# Mutating a minibinder against ferrous iron transport protein A

This site on ferrous iron transport protein A from Actinomycetes poses a mixed chemical problem. Its strands expose nonpolar side chains among arginines and an aspartate, beside a proline-rich loop. A binder must cover the greasy surface without burying charges unpaired.

Target sequence: MPVPDPAVPPSDPGPVGSPTTGSTEAPGPGPADRLRATAPGTRVVVRSRIVSGFTDTLGELRSCDGTVAVIDTRGGPAQVVVAHVVAMRIVPPPPPRRSQRVPPG

Starting binder, 86 residues: SIKAVKEVVKIYDESENSAKFEKALAKKGLLNPKTILSLARYAAKEGGYDPNSEMFAFLAEAGKNQTKKELANALEVFAELIKDYV

Predicted starting complex, target first:
Amino acid sequence: MPVPDPAVPPSDPGPVGSPTTGSTEAPGPGPADRLRATAPGTRVVVRSRIVSGFTDTLGELRSCDGTVAVIDTRGGPAQVVVAHVVAMRIVPPPPPRRSQRVPPG
Amino acid sequence: SIKAVKEVVKIYDESENSAKFEKALAKKGLLNPKTILSLARYAAKEGGYDPNSEMFAFLAEAGKNQTKKELANALEVFAELIKDYV
């Protein structure tokens, strides 16, 4: 039968990261920097902060001038403000699934 | 269920833009985290994507936020990822 934990959690979490009042000051490459470093032609998914929350953009990166990325989506080219990007991932090419190249057994 | 997955992809193909996609999903009762999970599982298992990949974790996270816009955006992205496999 579990008992309640002590009333005081350890308050010595030593390495409390100092919250920096800036954004994008994170150590290591942030998503905005990763997007800037992404070669045109790469398929990406990018999450941007907007007034109402977040929006995701999926498509082939056409260009990025450091401030604006243009991503080819099925609805046409979409402009993404790089400073608003909070996450991004490179989408790997899909493996063949229902290929007629499956060896006949 | 695969029925929900196929329905989302069909609506995706029929919708001219994200706003129409979102409205159609809402009318069908598909804007919920279970639908996100169904598409994520489909992408992982039938689409050949690694279910532990950071990309699918990234996309599935939208189901946690429960806003209709985030759910619709996630479903739109998932639909695009898997439409060739459905």

All structures and effects described here come from a structural model and are plausible predictions that no experiment has checked. Each round mutates the binder, starting from the best design so far, called the parent.

## Round 1: S15T, E16D, E70Q, E76N

The calculation disfavors S15T, E16D, E70Q and E76N together. Binder T15 keeps the backbone hydrogen bond to target R74, while positions 16 and 76 stay peripheral. In helix 5, Q70 only grazes target F54, against which E70 rests, and binder V77 leaves target D56. Looser packing may explain the decline, and the parent stays.

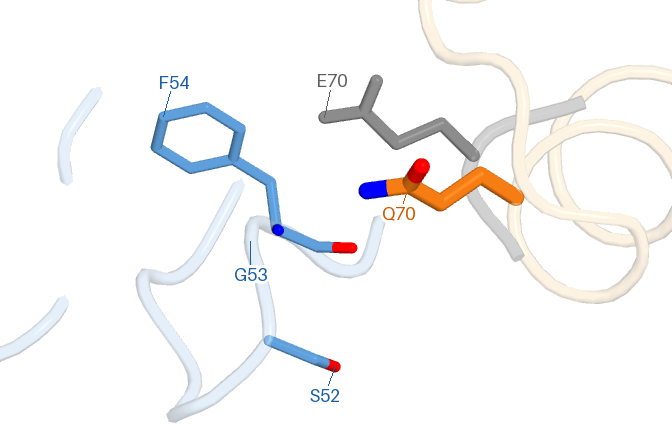
E70Q near target S52, G53 and F54, with the old side chain gray, the new one orange and target residues blue. In every panel, a dashed line is a polar contact in that particular model; only those that persist from model to model count as bonds in the text.

## Round 2: Y12E, F58M, E70L, E80F

With Y12E, F58M, E70L and E80F, the design scores far below the parent. The model cannot place it reliably, so only the old contacts offer clues. Binder Y12 in helix 1 hydrogen-bonds to target R74, and binder F58 in helix 4 lies against target V45, R47, A87 and R89. Both rings disappear, along with glutamates touching target F54 and L58.

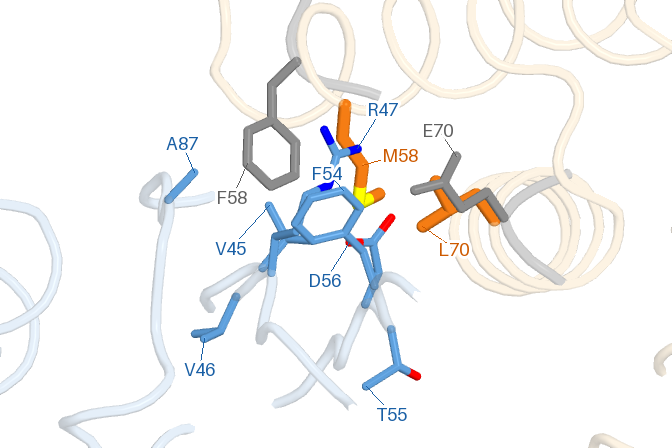
F58M and E70L, superimposed on the parent's pose, near target V45, R47, F54 and A87.

## Round 3: K45Q, F58Q, A62F, E70K

K45Q, F58Q, A62F and E70K make a much poorer predicted binder, again without a dependable pose. Glutamine puts a polar amide where binder F58 covers nonpolar surface, and F62 adds bulk near target R47. Binder K45 has no stable contact to lose.

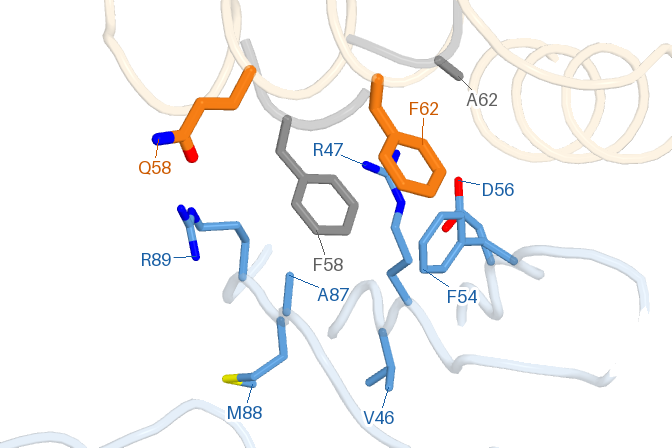
F58Q and A62F, superimposed on the parent's pose, near target R47, A87 and R89.

## Round 4: E70K, N73Y, A74E, E80T

The predicted effect of E70K, N73Y, A74E and E80T is strongly negative, and the binding mode is uncertain. All lie in helix 5. A bulky ring replaces the amide that hydrogen-bonds to target T55, and binder E74 brings an acid near target D56, where repulsion is plausible.

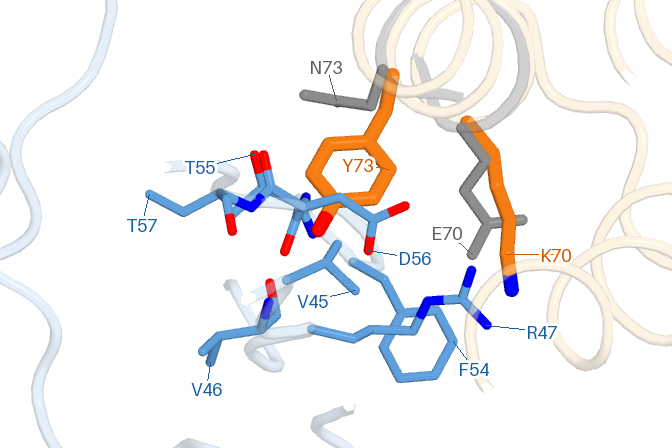
N73Y and E70K, superimposed on the parent's pose, near target F54, T55 and D56.

## Round 5: K45E, E46K, G47A, F58Y

The variant with K45E, E46K, G47A and F58Y scores below the parent and has no trustworthy placement. The three helix 3 positions have little or no target contact. Binder Y58 keeps the ring but adds a hydroxyl, which may fit poorly near target V45 and A87.

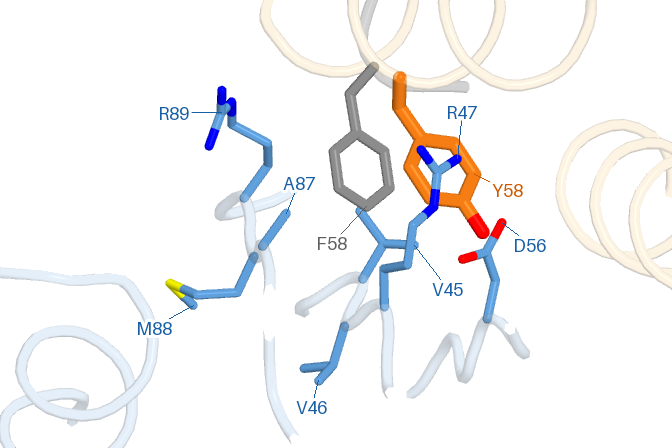
F58Y, superimposed on the parent's pose, near target V45, R47, A87 and R89.

## Round 6: M55F, A60K, A74R

The calculation strongly favors M55F, A60K and A74R. In helix 4, F55 keeps methionine's contacts with target V45, R89 and V91 and also reaches P92. Binder R74 forms a salt bridge with target D56, which alanine only brushes, despite the like charge of target R47 nearby. Binder K60 makes no lasting contact. The pose shifts, and binder Y49 gains target P95.

Wider nonpolar coverage and the new charge pair probably both help, though neither is tested alone. This variant becomes the parent.

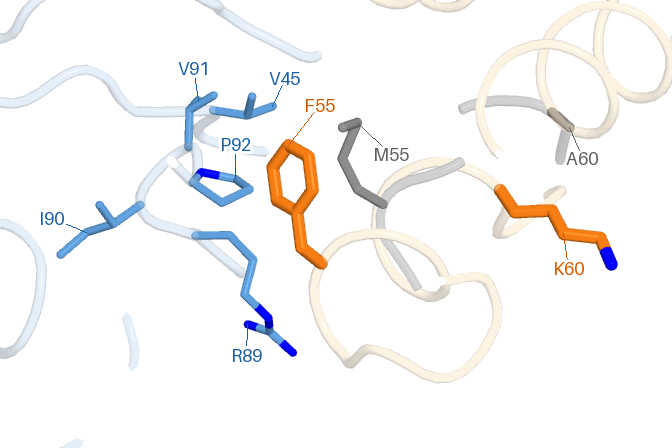
M55F and A60K, with target V45, R89, V91 and P92.

## Round 7: Y49R, F55L, E80D, L81S

Y49R, F55L, E80D and L81S have a large negative predicted effect. In a shifted pose, the smaller L55 only skims target V45, V91 and P92. Binder R49 loses target P92, and S81 loses target L58. Binder D80 preserves glutamate's salt bridge to target R43, so lost nonpolar packing is the likelier cause.

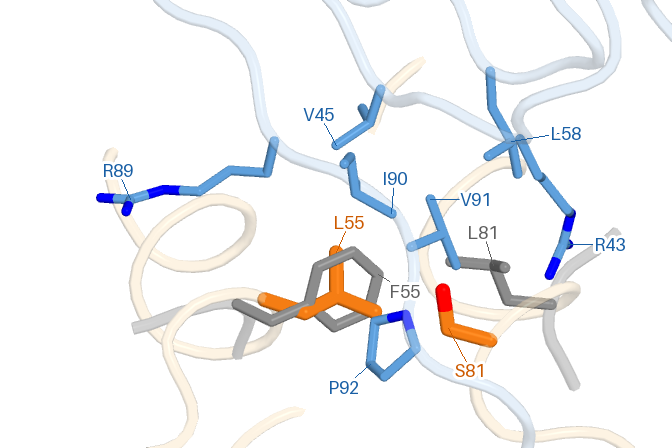
F55L and L81S near target V45, L58, V91 and P92.

## Round 8: E46K, E54P, K64S, R74E

Combining E46K, E54P, K64S and R74E gives a far poorer predicted binder that cannot be positioned with confidence. The charge reversal at binder position 74 replaces the partner of target D56 with another acid. Proline may also distort helix 4, while binder positions 46 and 64 have little contact to lose.

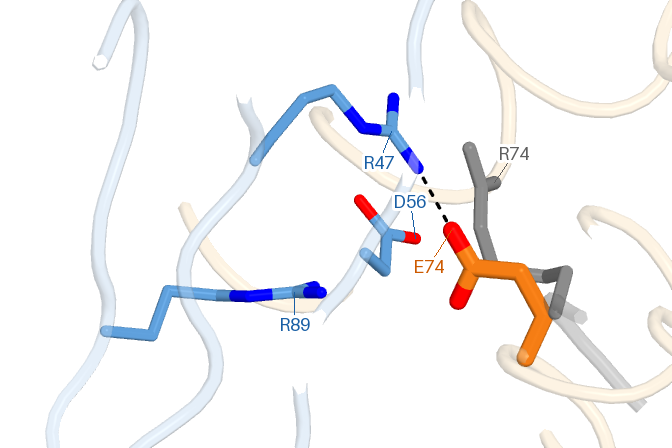
R74E near target R47, D56 and R89.

## Round 9: G47K, L81M, Y85W

The design carrying G47K, L81M and Y85W scores far below the parent. Binder K47 reaches target P95, M81 trades target L58 for V91, and W85 lies against target P94 and P95 but loses tyrosine's hydrogen bond to the P95 backbone. Binder N73 also lets go of target T55, while binder E54 gains a salt bridge to target R89. These mixed exchanges do not clearly explain so large a drop.

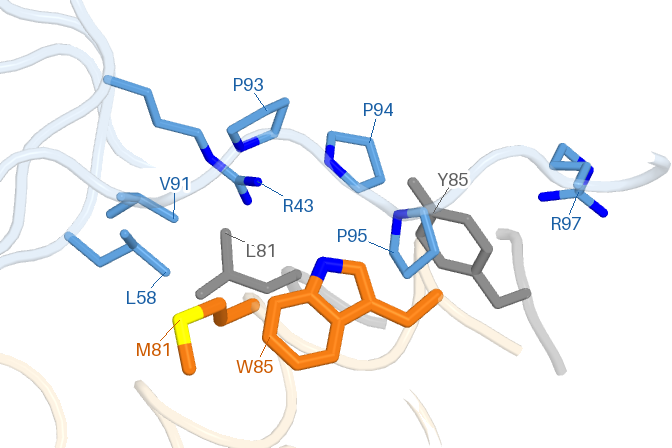
Y85W and L81M near target L58, V91, P94 and P95.

## Round 10: F58Y, K64S, N73K, R74M

F58Y, K64S, N73K and R74M are strongly disfavored by the calculation. The pose moves, and binder Y58 retains only target R47 from phenylalanine's broad footprint. Binder K73 loses the hydrogen bonds to target T55 and D56, neutral M74 loses the salt bridge, and F55 slips off target V91 and P92. Nonpolar and polar anchors appear to weaken together.

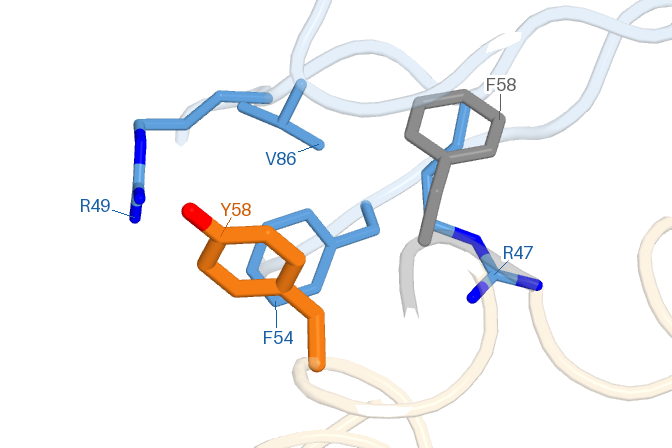
F58Y, with the parent superimposed on the new pose, near target R47, R49, F54 and V86.

## Round 11: E46K, F55A, R74M, V77F

For E46K, F55A, R74M and V77F, the predicted effect is sharply negative, with no reliable complex. Alanine cannot span target V45 to P92 as binder F55 does, and methionine offers no charge to target D56. Binder F77 may also crowd target L58, which valine already touches.

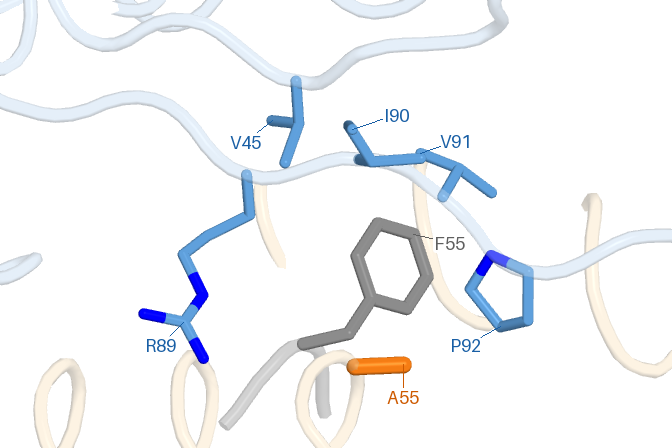
F55A near target V45, R89, V91 and P92.

## Round 12: S15T, F21M, E22R, Q66M

S15T, F21M, E22R and Q66M yield a better predicted binder. In the loop after helix 1, T15 keeps its backbone hydrogen bond to target R74 and adds another. Binder E76 settles against that arginine, although Y12 loses a hydrogen bond to it. Binder M21 remains marginal, and R22 and M66 make no persistent contact.

S15T also appears in the disfavored round 1, so its own contribution is uncertain. All four mutations pass into the new parent.

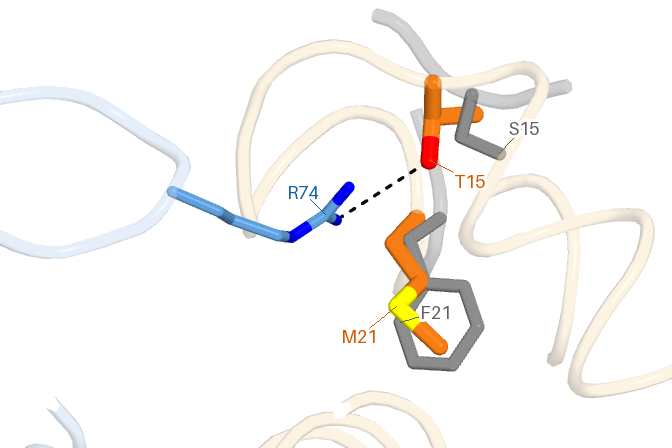
S15T and F21M beside target R74.

## Round 13: Y12K, F58Y, R74W

With Y12K, F58Y and R74W, the variant falls far below the parent in the calculation, and its pose is unresolved. Binder K12 brings a positive charge toward target R74, and W74 cannot form a salt bridge with target D56. The hydroxyl at binder position 58 is again one suspect among several.

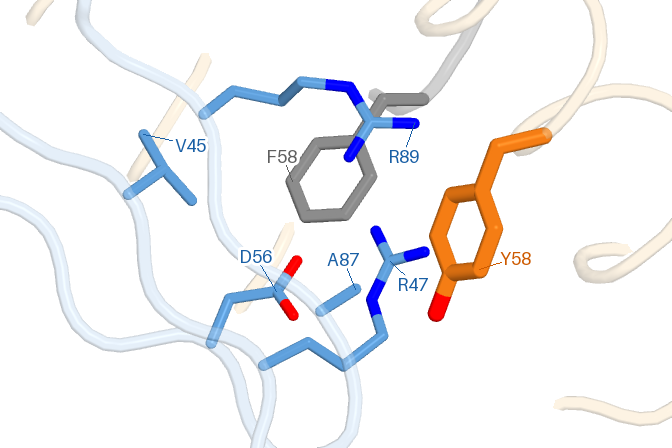
F58Y, superimposed on the parent's pose, near target V45, R47, A87 and R89.

## Round 14: E46W, V77A, E80Y

The calculation heavily disfavors E46W, V77A and E80Y and finds no convincing placement. Binder V77 and E80 both rest on target L58, and E80 pairs with target R43. Shrinking one and neutralizing the other plausibly loosens helix 5. Binder position 46 is peripheral.

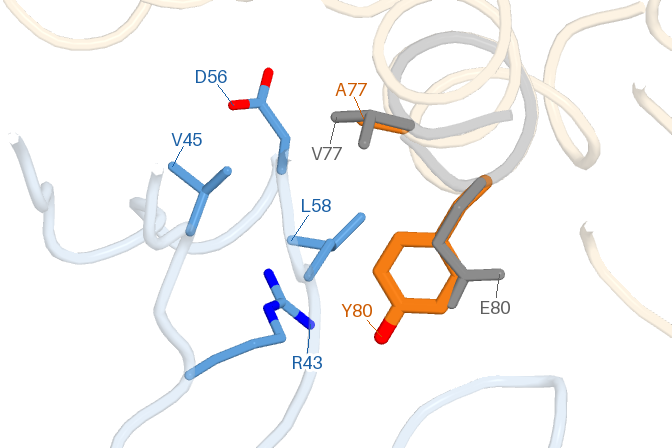
E80Y and V77A near target R43, V45, D56 and L58.

## Round 15: S18W, E80W, L81E

S18W, E80W and L81E produce a much poorer predicted binder of uncertain orientation. Tryptophan at binder position 80 removes the acid facing target R43, and E81 puts a charge where leucine meets target L58. Binder W18 adds bulk near target R74. An acid one position along apparently fails to compensate in this combination.

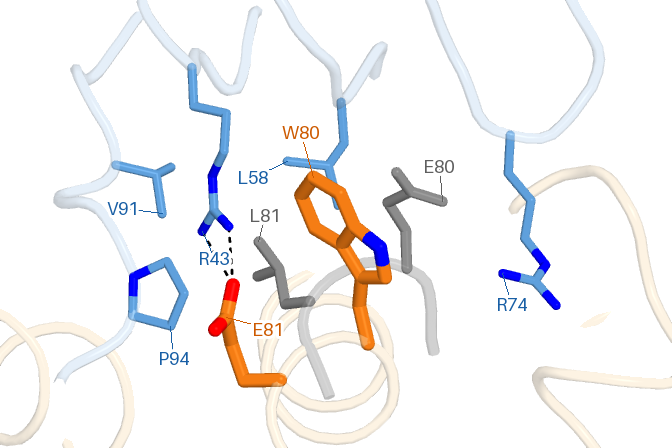
E80W and L81E near target R43, L58 and V91.

## Round 16: K45G, Y49F, F55L, N73V

The predicted effect of K45G, Y49F, F55L and N73V is large and negative. As the pose shifts, binder F49 leaves the target prolines and L55 holds only target P92. Binder V73 still touches target D56 but loses the hydrogen bond to its backbone. Even the unchanged binder F58 loses target R47 and A87, suggesting that these contacts support one another.

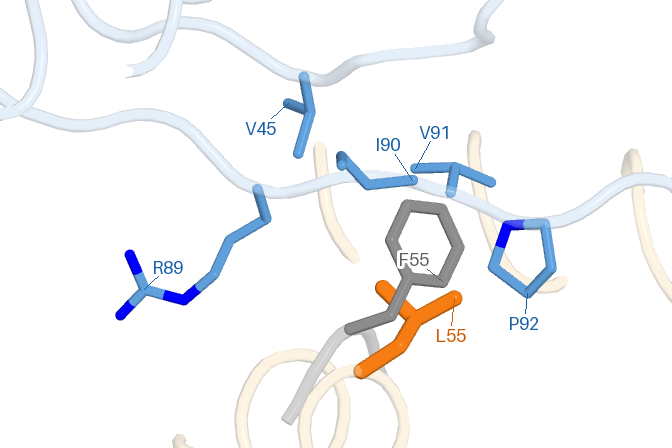
F55L near target V45, R89, V91 and P92.

## Round 17: D13E, M21F, A57I, A62G

The variant with D13E, M21F, A57I and A62G scores above the parent. Binder F21, a reversion, only brushes target R74, and the other three have no sustained target contact. The pose nevertheless shifts: binder N17 gains a backbone hydrogen bond to target R74, E70 meets target F54, and V77 reaches target V45. Binder L81 leaves target L58, and Y85 loses its hydrogen bond to target P95.

The benefit is presumably indirect and cannot be assigned to one mutation. This variant becomes the parent.

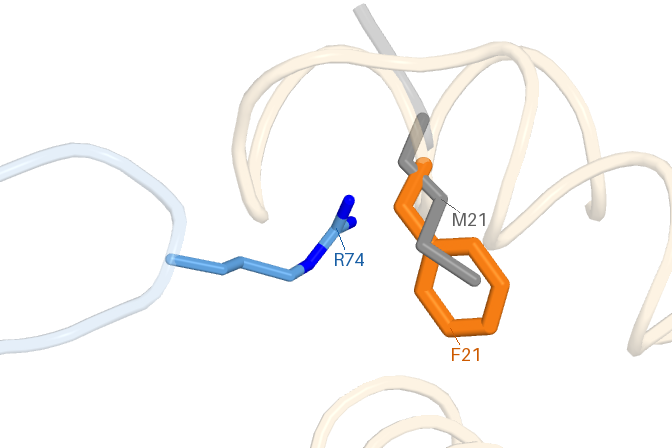
M21F beside target R74.

## Round 18: Y12F, F58Y, E80L

Y12F, F58Y and E80L are strongly disfavored, and the model settles on no dependable pose. Binder F12 keeps a ring that could lie against target R74, but L80 cannot form the salt bridge to target R43. Binder Y58 again adds a hydroxyl to a largely nonpolar contact.

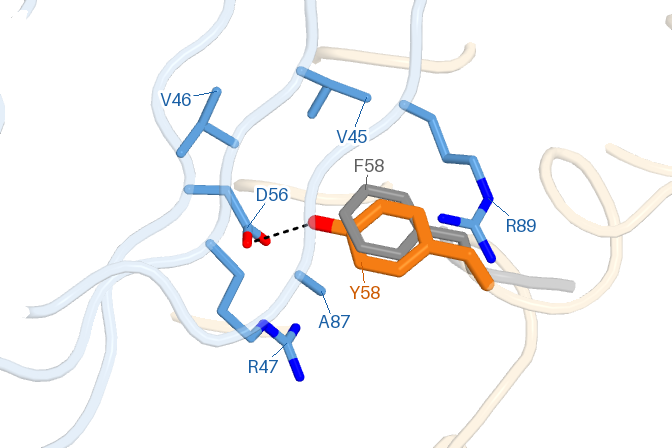
F58Y, superimposed on the parent's pose, near target V45, R47, A87 and R89.

## The final design

The best design is that of round 17. It scores far above the start, has a confidently modelled interface, and carries D13E, S15T, E22R, M55F, A57I, A60K, A62G, Q66M and A74R.

Final sequence: SIKAVKEVVKIYEETENSAKFRKALAKKGLLNPKTILSLARYAAKEGGYDPNSEFFIFLKEGGKNMTKKELANRLEVFAELIKDYV

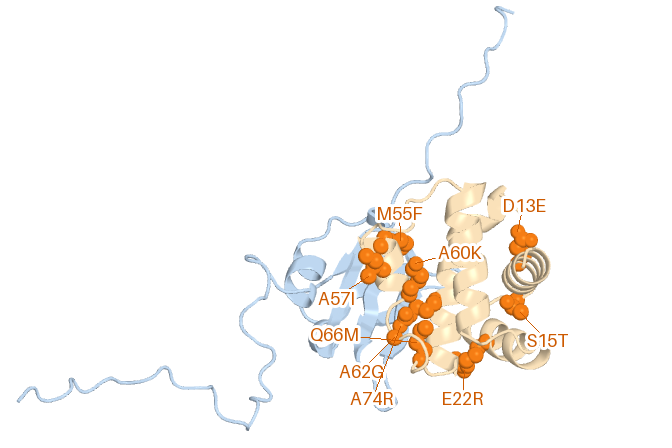
The final complex, with the target pale blue, the binder pale orange and side chains that differ from the start as orange spheres.

## What the predictions favor at this site

The predictions favor a pair of phenylalanines on binder helix 4. F55 covers target V45 and R89 through P92, while F58 covers target V45, R47, A87 and R89. Binder Y49 extends this surface over target P92 and P95, and a compact V77 meets target V45 and L58.

Around this core, the model favors matched polar groups. Binder R74 pairs with target D56, E80 with target R43, and E61 with target R47. Binder N73 and E70 hydrogen-bond to the target backbone at D56 and F54, respectively. Binder Y12, T15, N17 and E76 gather around target R74.

The changes to avoid, by these calculations, are leucine or alanine at binder position 55, replacement of F58 even by tyrosine, loss of N73, an acid or neutral replacement for binder R74, and removal of the acid at position 80. Every round changes several residues, so these preferences are inferred from recurring patterns rather than isolated effects.